A nanobody against a parabasalid SAD domain protein

The target was a threonyl/alanyl tRNA synthetase SAD domain-containing protein from Parabasalia, or possibly one domain of it. The site was a mostly helical surface with adjoining loops, where hydrophobic side chains lay among polar and charged ones.

The target sequence was: MSHKNYDPPMHTTEHILNRTMDNIFKCGRSIGTHLEKKKSKCDYPLNRDLTPEEKKLIENTVNGVLAKNLEVKAIFLPPAEAAKLVDISKLPEGATDADIRIIQIGDYDNCACIGPHVAKTGDIKGRFKITSTSLEQNGICRIRWTCK

The starting nanobody was: DVQLVESGGGLVQPGGSLRLSCAASGRTLSNYDTGWFRQAPGKAREFVVAIFSGGGTVDAVSLEGRFTISRDNAKNTVYLQINSLRPEDTAVYYCASDRRYYGGSILDPEAYAYWGQGTLVTVSS

Predicted complex (target, then binder):
């Protein structure tokens, strides 16, 4: 999916949220992302909504990672080496004919990604906050969030 | 077979610090999520902090950052550093590992396959 015009602070925050969600729930990264400068949403196949304690854990964790001022680097690796860091099986056909761009956020996350990001997580001046969650059709948990 | 052995518990004064250890055998802890839970008398076992196989950590918001987890891969051991101890931190502390996907989050004790026997921390004036 295209990331070409994502706001860099929101896009980097979305990567941190994805790693955080996969860590806490083993649910993988978002399967439906919409990023706007003032609000965003991500979709996860949890088959349930989140509890208040889970929402607080997610917020605390994402904001903790942001506060570490981690470096955000783009590296380019051949597909065989990229596969050691990220799942390349879901990339579009033909994407593995060349080096794969991987966004590294310190030692916290690696993600194949072509969109813009900040240089360091401390450059993101807002606080991550979950504004609502809901259980959607087909077992999708939608997280709506801001980083103001 | 998998064994997790906690150590380092004991009697500590309020405001003190303590470091607990969880040594594992039969399993390489860096391949799995490992968490610390605690259980005070008459209460349910509650989540304290966890380290993921990938190295990231999460901690319970209610504990105000006083609990820090770390892992020494060479010793196959996970540590819990507890600072600014309070009487309400008195509990048996348990190490748990090998988080199952089914039905649970990192917070859920039932999501973990293996448990240690626990180590008692007592905070008294």
């Amino acid at each position: 999916m295209s990331h070409k015009n994502y706001d860099p602070p929101m896009h980097t925050t979305e990567h941190i949220l994805n790693r955080t969600m996969d860590n806490i729930f083993k649910c993988g990264r978002s399967i439906g992302t919409h990023l706007e400068k003032k609000k965003s949403k991500c979709d996860y196949p949890l088959n349930r909504d989140l509890t208040p304690e889970e929402k607080k854990l997610i917020e605390n964790t994402v904001n903790g990672v942001l506060a570490k001022n981690l470096e955000v680097k783009a590296i380019f690796l051949p597909p065989a080496e990229a596969a050691k860091l990220v799942d390349i099986s879901k990339l579009p056909e033909g994407a593995t004919d060349a080096d794969i761009r991987i966004i590294q956020i310190g030692d916290y996350d690696n993600c194949a990604c072509i969109g813009p990001h900040v240089a360091k997580t401390g450059d993101i001046k807002g606080r991550f906050k979950i504004t609502s969650t809901s259980l959607e059709q087909n077992g999708i948990c939608r997280i709506r969030w801001t980083c103001k | 077979d998998v064994q997790l052995v906690e150590s380092g518990g004991g009697l500590v004064q309020p405001g003190g610090s303590l470091r607990l250890s969880c040594a594992a055998s039969g399993r390489t802890l860096s391949n799995y999520d490992t968490g610390w839970f605690r259980q005070a008398p008459g209460k349910a076992r509650e989540f304290v902090v966890a380290i993921f196989s990938g190295g990231g950590t999460v901690d319970a918001v209610s504990l105000e950052g006083r609990f820090t987890i770390s892992r020494d891969n060479a010793k196959n051991t996970v540590y819990l550093q507890i600072n600014s101890l309070r009487p309400e931190d008195t509990a048996v502390y348990y190490c748990a590992s090998d988080r199952r996907y089914y039905g649970g989050s990192i917070l859920d004790p039932e999501a973990y396959a293996y448990w240690g026997q626990g180590t008692l921390v007592t905070v008294s004036s």

Numbering runs sequentially along each chain and follows no antibody scheme. Every structure and outcome here was a computer prediction, and none was measured at the bench.

In the starting model, the binder's D33, in CDR1, formed a salt bridge with target K26. In CDR2, F52 rested against target N23 and I24, V58 against L57 and T61, and D59 hydrogen bonded to N60. Framework residue V61 touched target K56 and N60. In CDR3, R99 and I106 met the target backbone around I24, while S105 and L107 lay by target E54.

The first candidate carried F52H, in CDR2, and it underperformed the starting design in silico by a wide margin. It yielded no reliable pose, so the histidine's contacts were unknown. A smaller, more polar ring was plausibly a poorer cover than phenylalanine for the hydrophobic target I24.

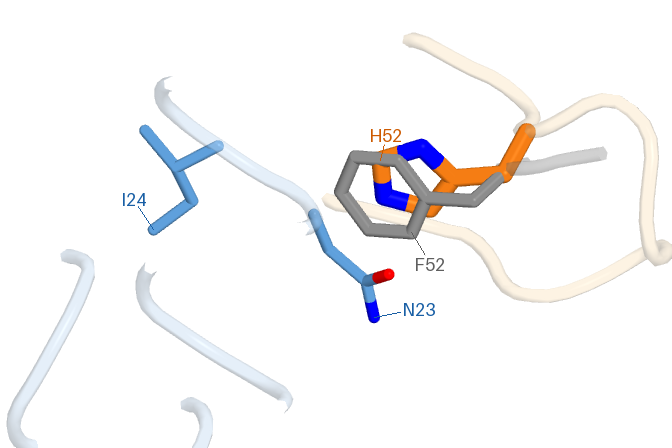
F52H is shown beside target N23 and I24, with the old side chain in gray, the new one in orange and target residues in blue. In every panel, a dashed line is a polar contact in that particular model; the text goes by what most predictions agree on, which may be fewer bonds.

The next candidate combined D33E in CDR1 with V58Y in CDR2, and it heavily underperformed. The binder could not be placed with confidence. Glutamate kept the charge that had paired with target K26 but lengthened its reach, and tyrosine put a large ring where valine had fitted against target L57 and T61. Either could have spoiled the fit.

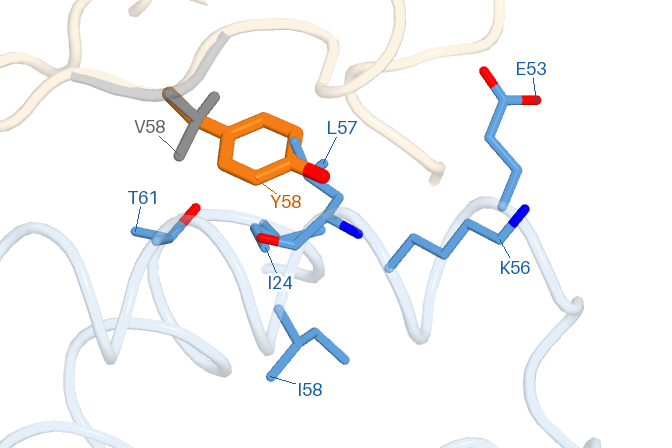
V58Y is overlaid on the earlier design's pose, among target residues including I24, K56, L57 and T61.

With F52P, the design underperformed in silico. Proline still lay against target N23 but no longer reached I24. Binder G55 gained a backbone hydrogen bond to N23, while binder V58 lost its contact with target T61. The new bond apparently did not make up for the lost packing.

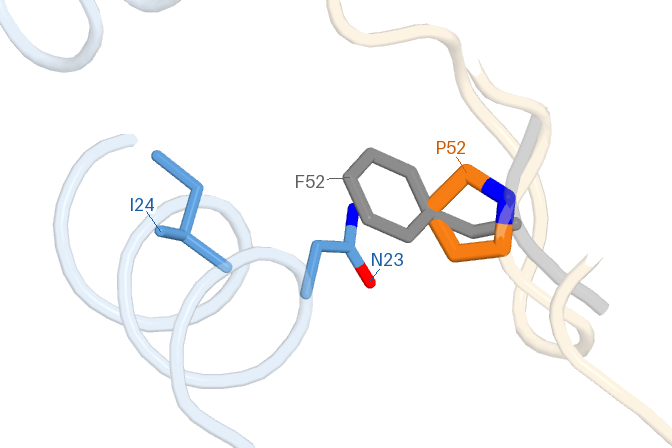
F52P is shown with target N23 and I24.

Two CDR3 changes, R99L and S105R, together underperformed severely, leaving no trustworthy pose. Leucine could not supply the hydrogen bonds that R99 had made to the backbone of target N23 and I24. Arginine needed far more room than the serine that had nestled against target F25 and bonded to E54. Their separate effects remained unknown.

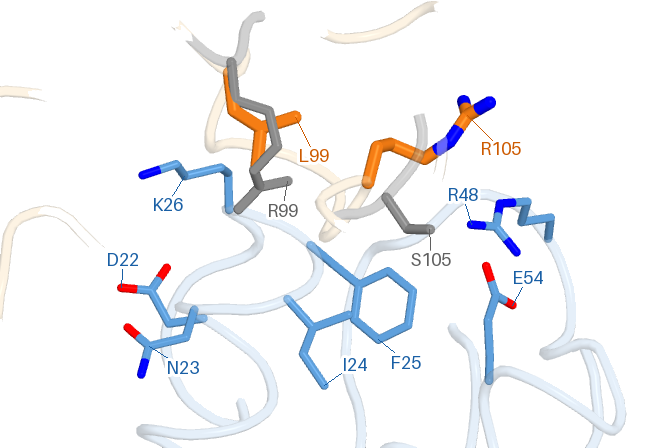
R99L and S105R are overlaid on the earlier design's pose, near target residues including N23, I24, F25, K26 and E54.

Pairing F52G in CDR2 with I106W in CDR3 gave a candidate that greatly underperformed. Both original side chains had touched target I24, and I106 had also bonded to it backbone to backbone. No dependable pose emerged, but removing a ring at one position and adding a large one at the other may have disrupted the fit around I24.

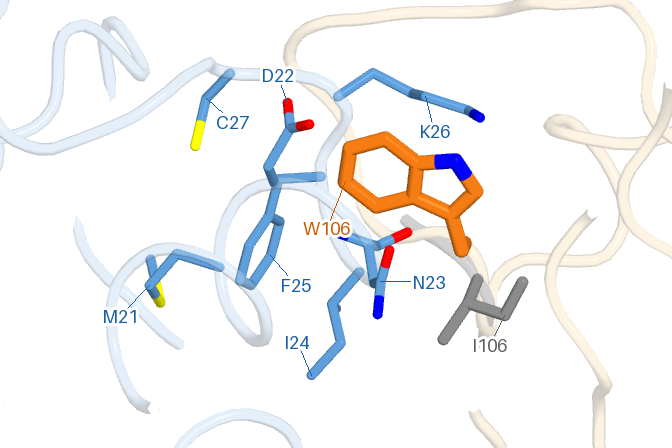
I106W is overlaid on the earlier design's pose, beside the target stretch from M21 to C27.

L107Y, alone in CDR3, underperformed in silico by a large margin. Leucine had lain against target E53, E54 and L57, whereas the tyrosine variant had no convincing placement. The likeliest reading was that this spot suited a compact aliphatic side chain better than a long, rigid aromatic one.

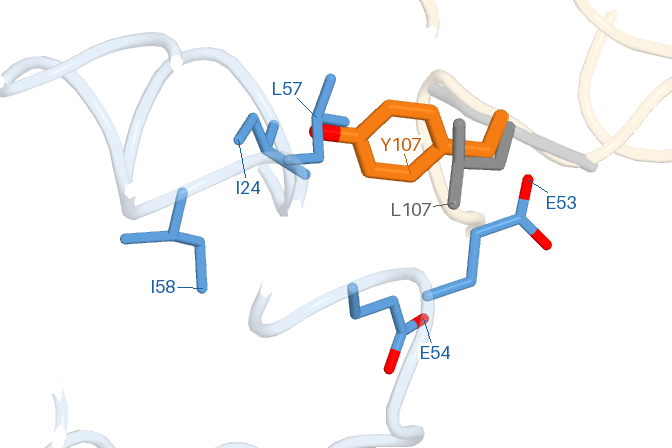
L107Y is overlaid on the earlier design's pose, with target I24, E53, E54, L57 and I58.

The candidate with F52M strongly underperformed, and its pose was too uncertain to read. Methionine is hydrophobic, so greasiness alone seemed insufficient against target N23 and I24. Taken with histidine and proline, it suggested that the broad, flat, nonpolar ring of phenylalanine mattered. The starting design was still the best design so far.

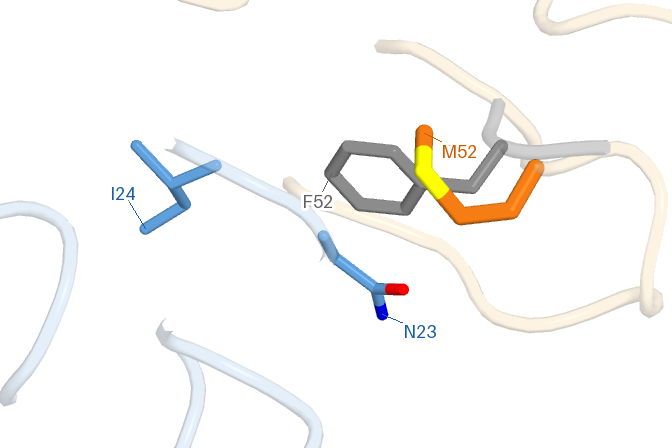
F52M is shown with target N23 and I24.

N31S in CDR1 and G104R in CDR3 came together, and this candidate outperformed the starting design in silico. Position 31 had no lasting contact with the target before or after. The glycine had none either, and the arginine only grazed target I24 and F25, so the contacts did not explain the gain. Both changes were carried forward.

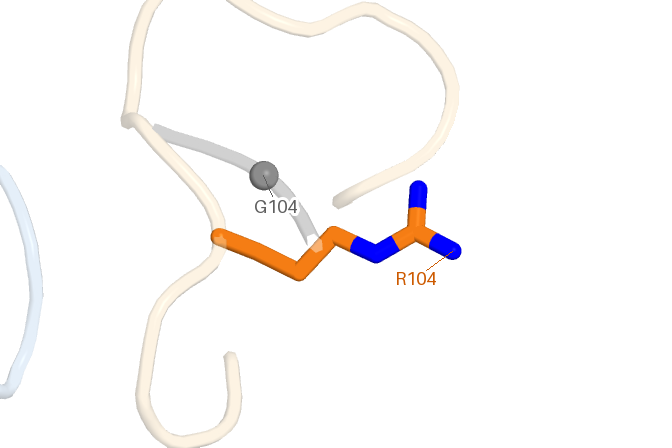
G104R is shown, with no target residue close enough to be drawn.

Adding G54N in CDR2 produced a candidate that outperformed the best design so far. Where glycine had made no stable contact, asparagine hydrogen bonded to target N23. Amide side chains can both donate and accept hydrogen bonds, so the two asparagines were natural partners, and this link beside binder F52 probably accounted for the improvement. The change was kept.

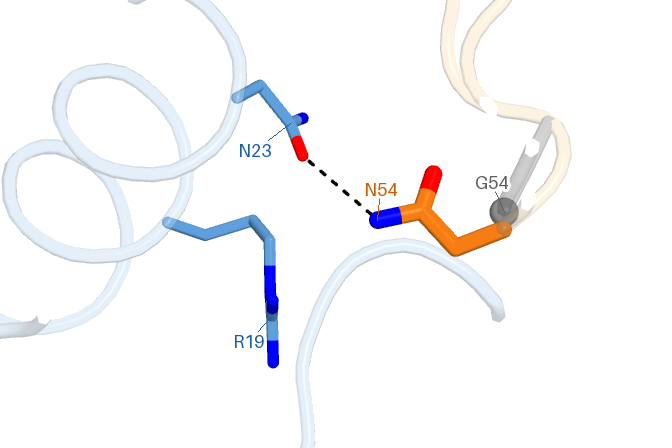
G54N is shown with target R19 and N23.

On that background, R99T and L107F in CDR3 underperformed sharply, and the binder found no reliable position. Threonine was probably too short to reach the backbone of target N23 and I24 as arginine had. Phenylalanine, like tyrosine earlier, put a ring in the leucine's place by target E53, E54 and L57. Neither change could be singled out.

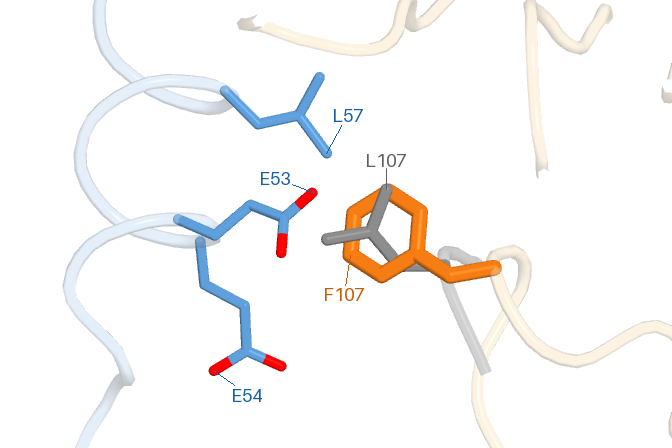
L107F is shown with target E53, E54 and L57.

The neighboring CDR3 changes Y101S and Y102R outperformed the best design so far in silico. Neither tyrosine had held a steady contact. S101 now brushed target F25 and K26, and R102 lightly touched those residues along with C27 and P45. More strikingly, binder R100 took over from R99 the hydrogen bonds to the backbone of target N23 and I24, as well as the place near the like-charged K26. The pair may have helped by letting the loop settle differently, and both were retained.

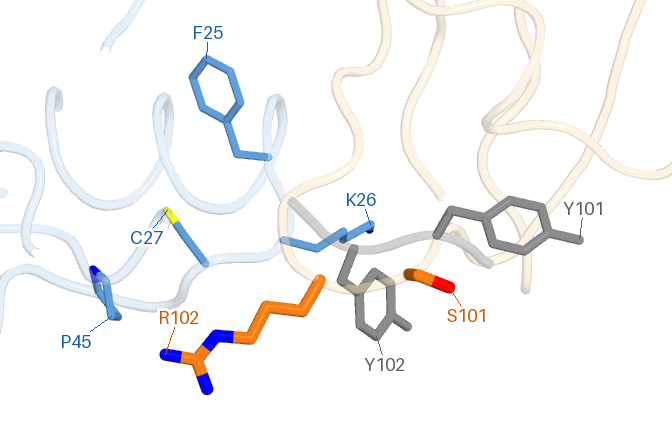
Y101S and Y102R are shown with target F25, K26, C27 and P45.

G56S, in CDR2, outperformed that design in turn. Glycine had not engaged the target consistently, and serine just reached target N23 and Y108. A small polar group may have suited this edge of the site, or steadied the loop, but such faint contact left the reason open. This candidate became the best design so far.

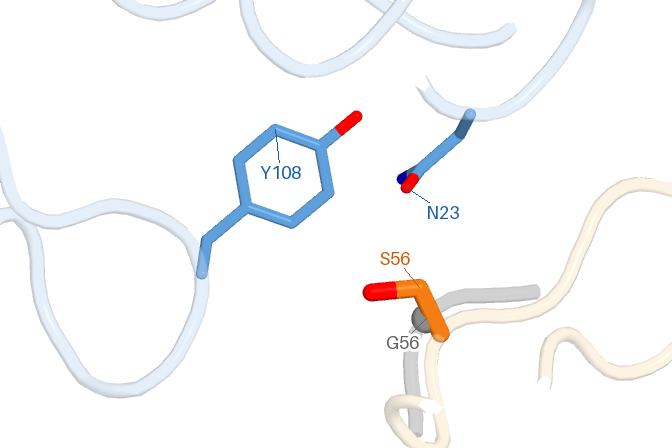
G56S is shown with target N23 and Y108.

A candidate with T57S in CDR2 and R100G in CDR3 underperformed in silico. Position 57 made no persistent contact in either form. Glycine at 100 gave up the arginine's hydrogen bonds to the backbone of target N23 and I24, and its packing against K26. Binder S56 gained a bond to N23 and binder S105 settled against target E54, apparently without compensating. Losing the arginine was the likelier cause, though it was not tested alone.

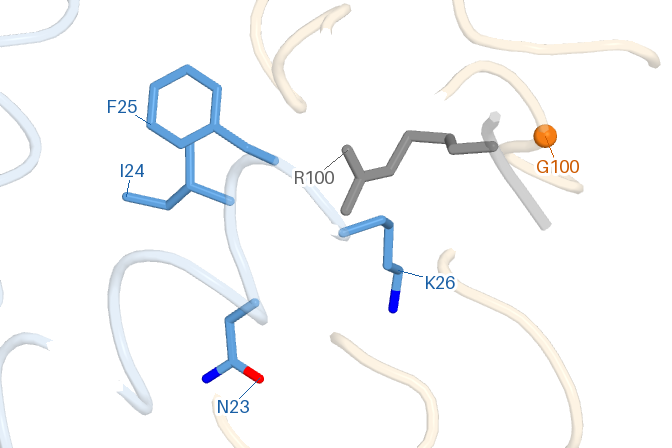
R100G is shown with target N23, I24, F25 and K26.

When D33T was made in CDR1, the candidate underperformed the best design so far. The salt bridge to target K26 became a hydrogen bond from a neutral side chain. Binder N54 switched from target N23 to the backbone of Y108, binder S56 bonded to N23 and leaned on Y108, and binder R100 lost its bonds to the target backbone. The aspartate's charge may have helped hold that arginine so near a lysine.

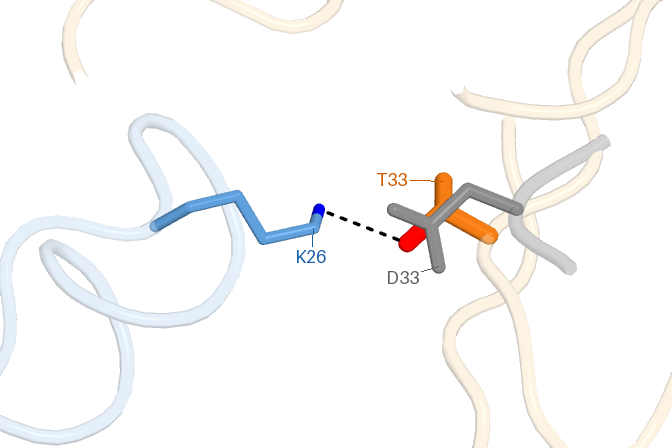
D33T is shown with target K26.

R99G, in CDR3, performed about level with the best design so far in silico. By then R99 only skimmed target K26, and glycine made no regular contact. Binder D98 gained a salt bridge to K26, and binder S56 came to rest on target Y108. With R100 holding the target backbone, the arginine at 99 appeared dispensable, but the change was not adopted.

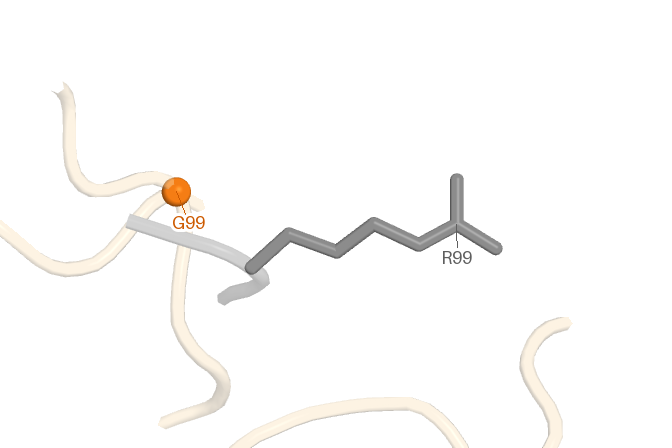
R99G is shown with the old binder overlaid on the new pose, and no target residue is close enough to be drawn.

The best design overall therefore carried N31S, G54N, G56S, Y101S, Y102R and G104R. It far outperformed the starting design in silico, and its interface was predicted with confidence.

Its sequence was: DVQLVESGGGLVQPGGSLRLSCAASGRTLSSYDTGWFRQAPGKAREFVVAIFSNGSTVDAVSLEGRFTISRDNAKNTVYLQINSLRPEDTAVYYCASDRRSRGRSILDPEAYAYWGQGTLVTVSS

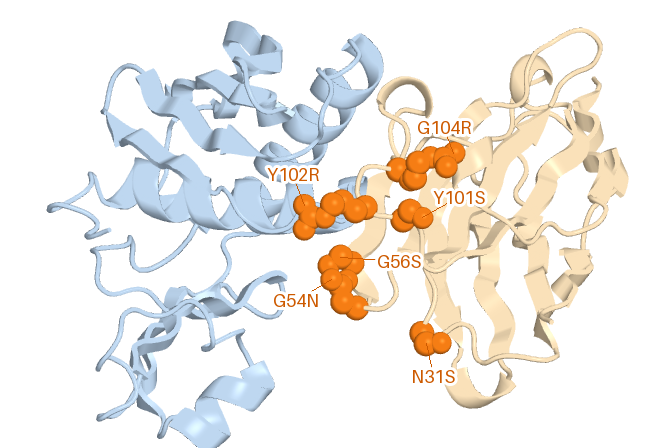
The whole final complex is shown with the target in pale blue, the binder in pale orange and the side chains that differ from the start as orange spheres.

The predictions favored a binder that gripped the target stretch from N23 to K26. On the binder, that meant a short acidic side chain at 33 for target K26, phenylalanine at 52 over N23 and I24, and asparagine at 54 bonding to N23. It also meant a CDR3 arginine, at 100 in the final loop, donating hydrogen bonds to the target backbone. Binder G103 and I106 paired backbone to backbone with target F25 and I24, respectively, and the small S105 bridged target F25 and E54. Along the helical stretch from target E53 to T61, the modelled packing came from the binder's compact aliphatic V58, V61 and L107.

The predictions disfavored replacing binder F52, neutralizing D33 or putting an aromatic ring at 107. Bulkier residues at 58, 105 and 106, and loss of whichever arginine held the target backbone, also looked unfavorable, although that evidence came only from paired changes. Every predicted gain came from loop positions that had lacked a steady contact, so the favored approach was to preserve the central contacts and build around their edges.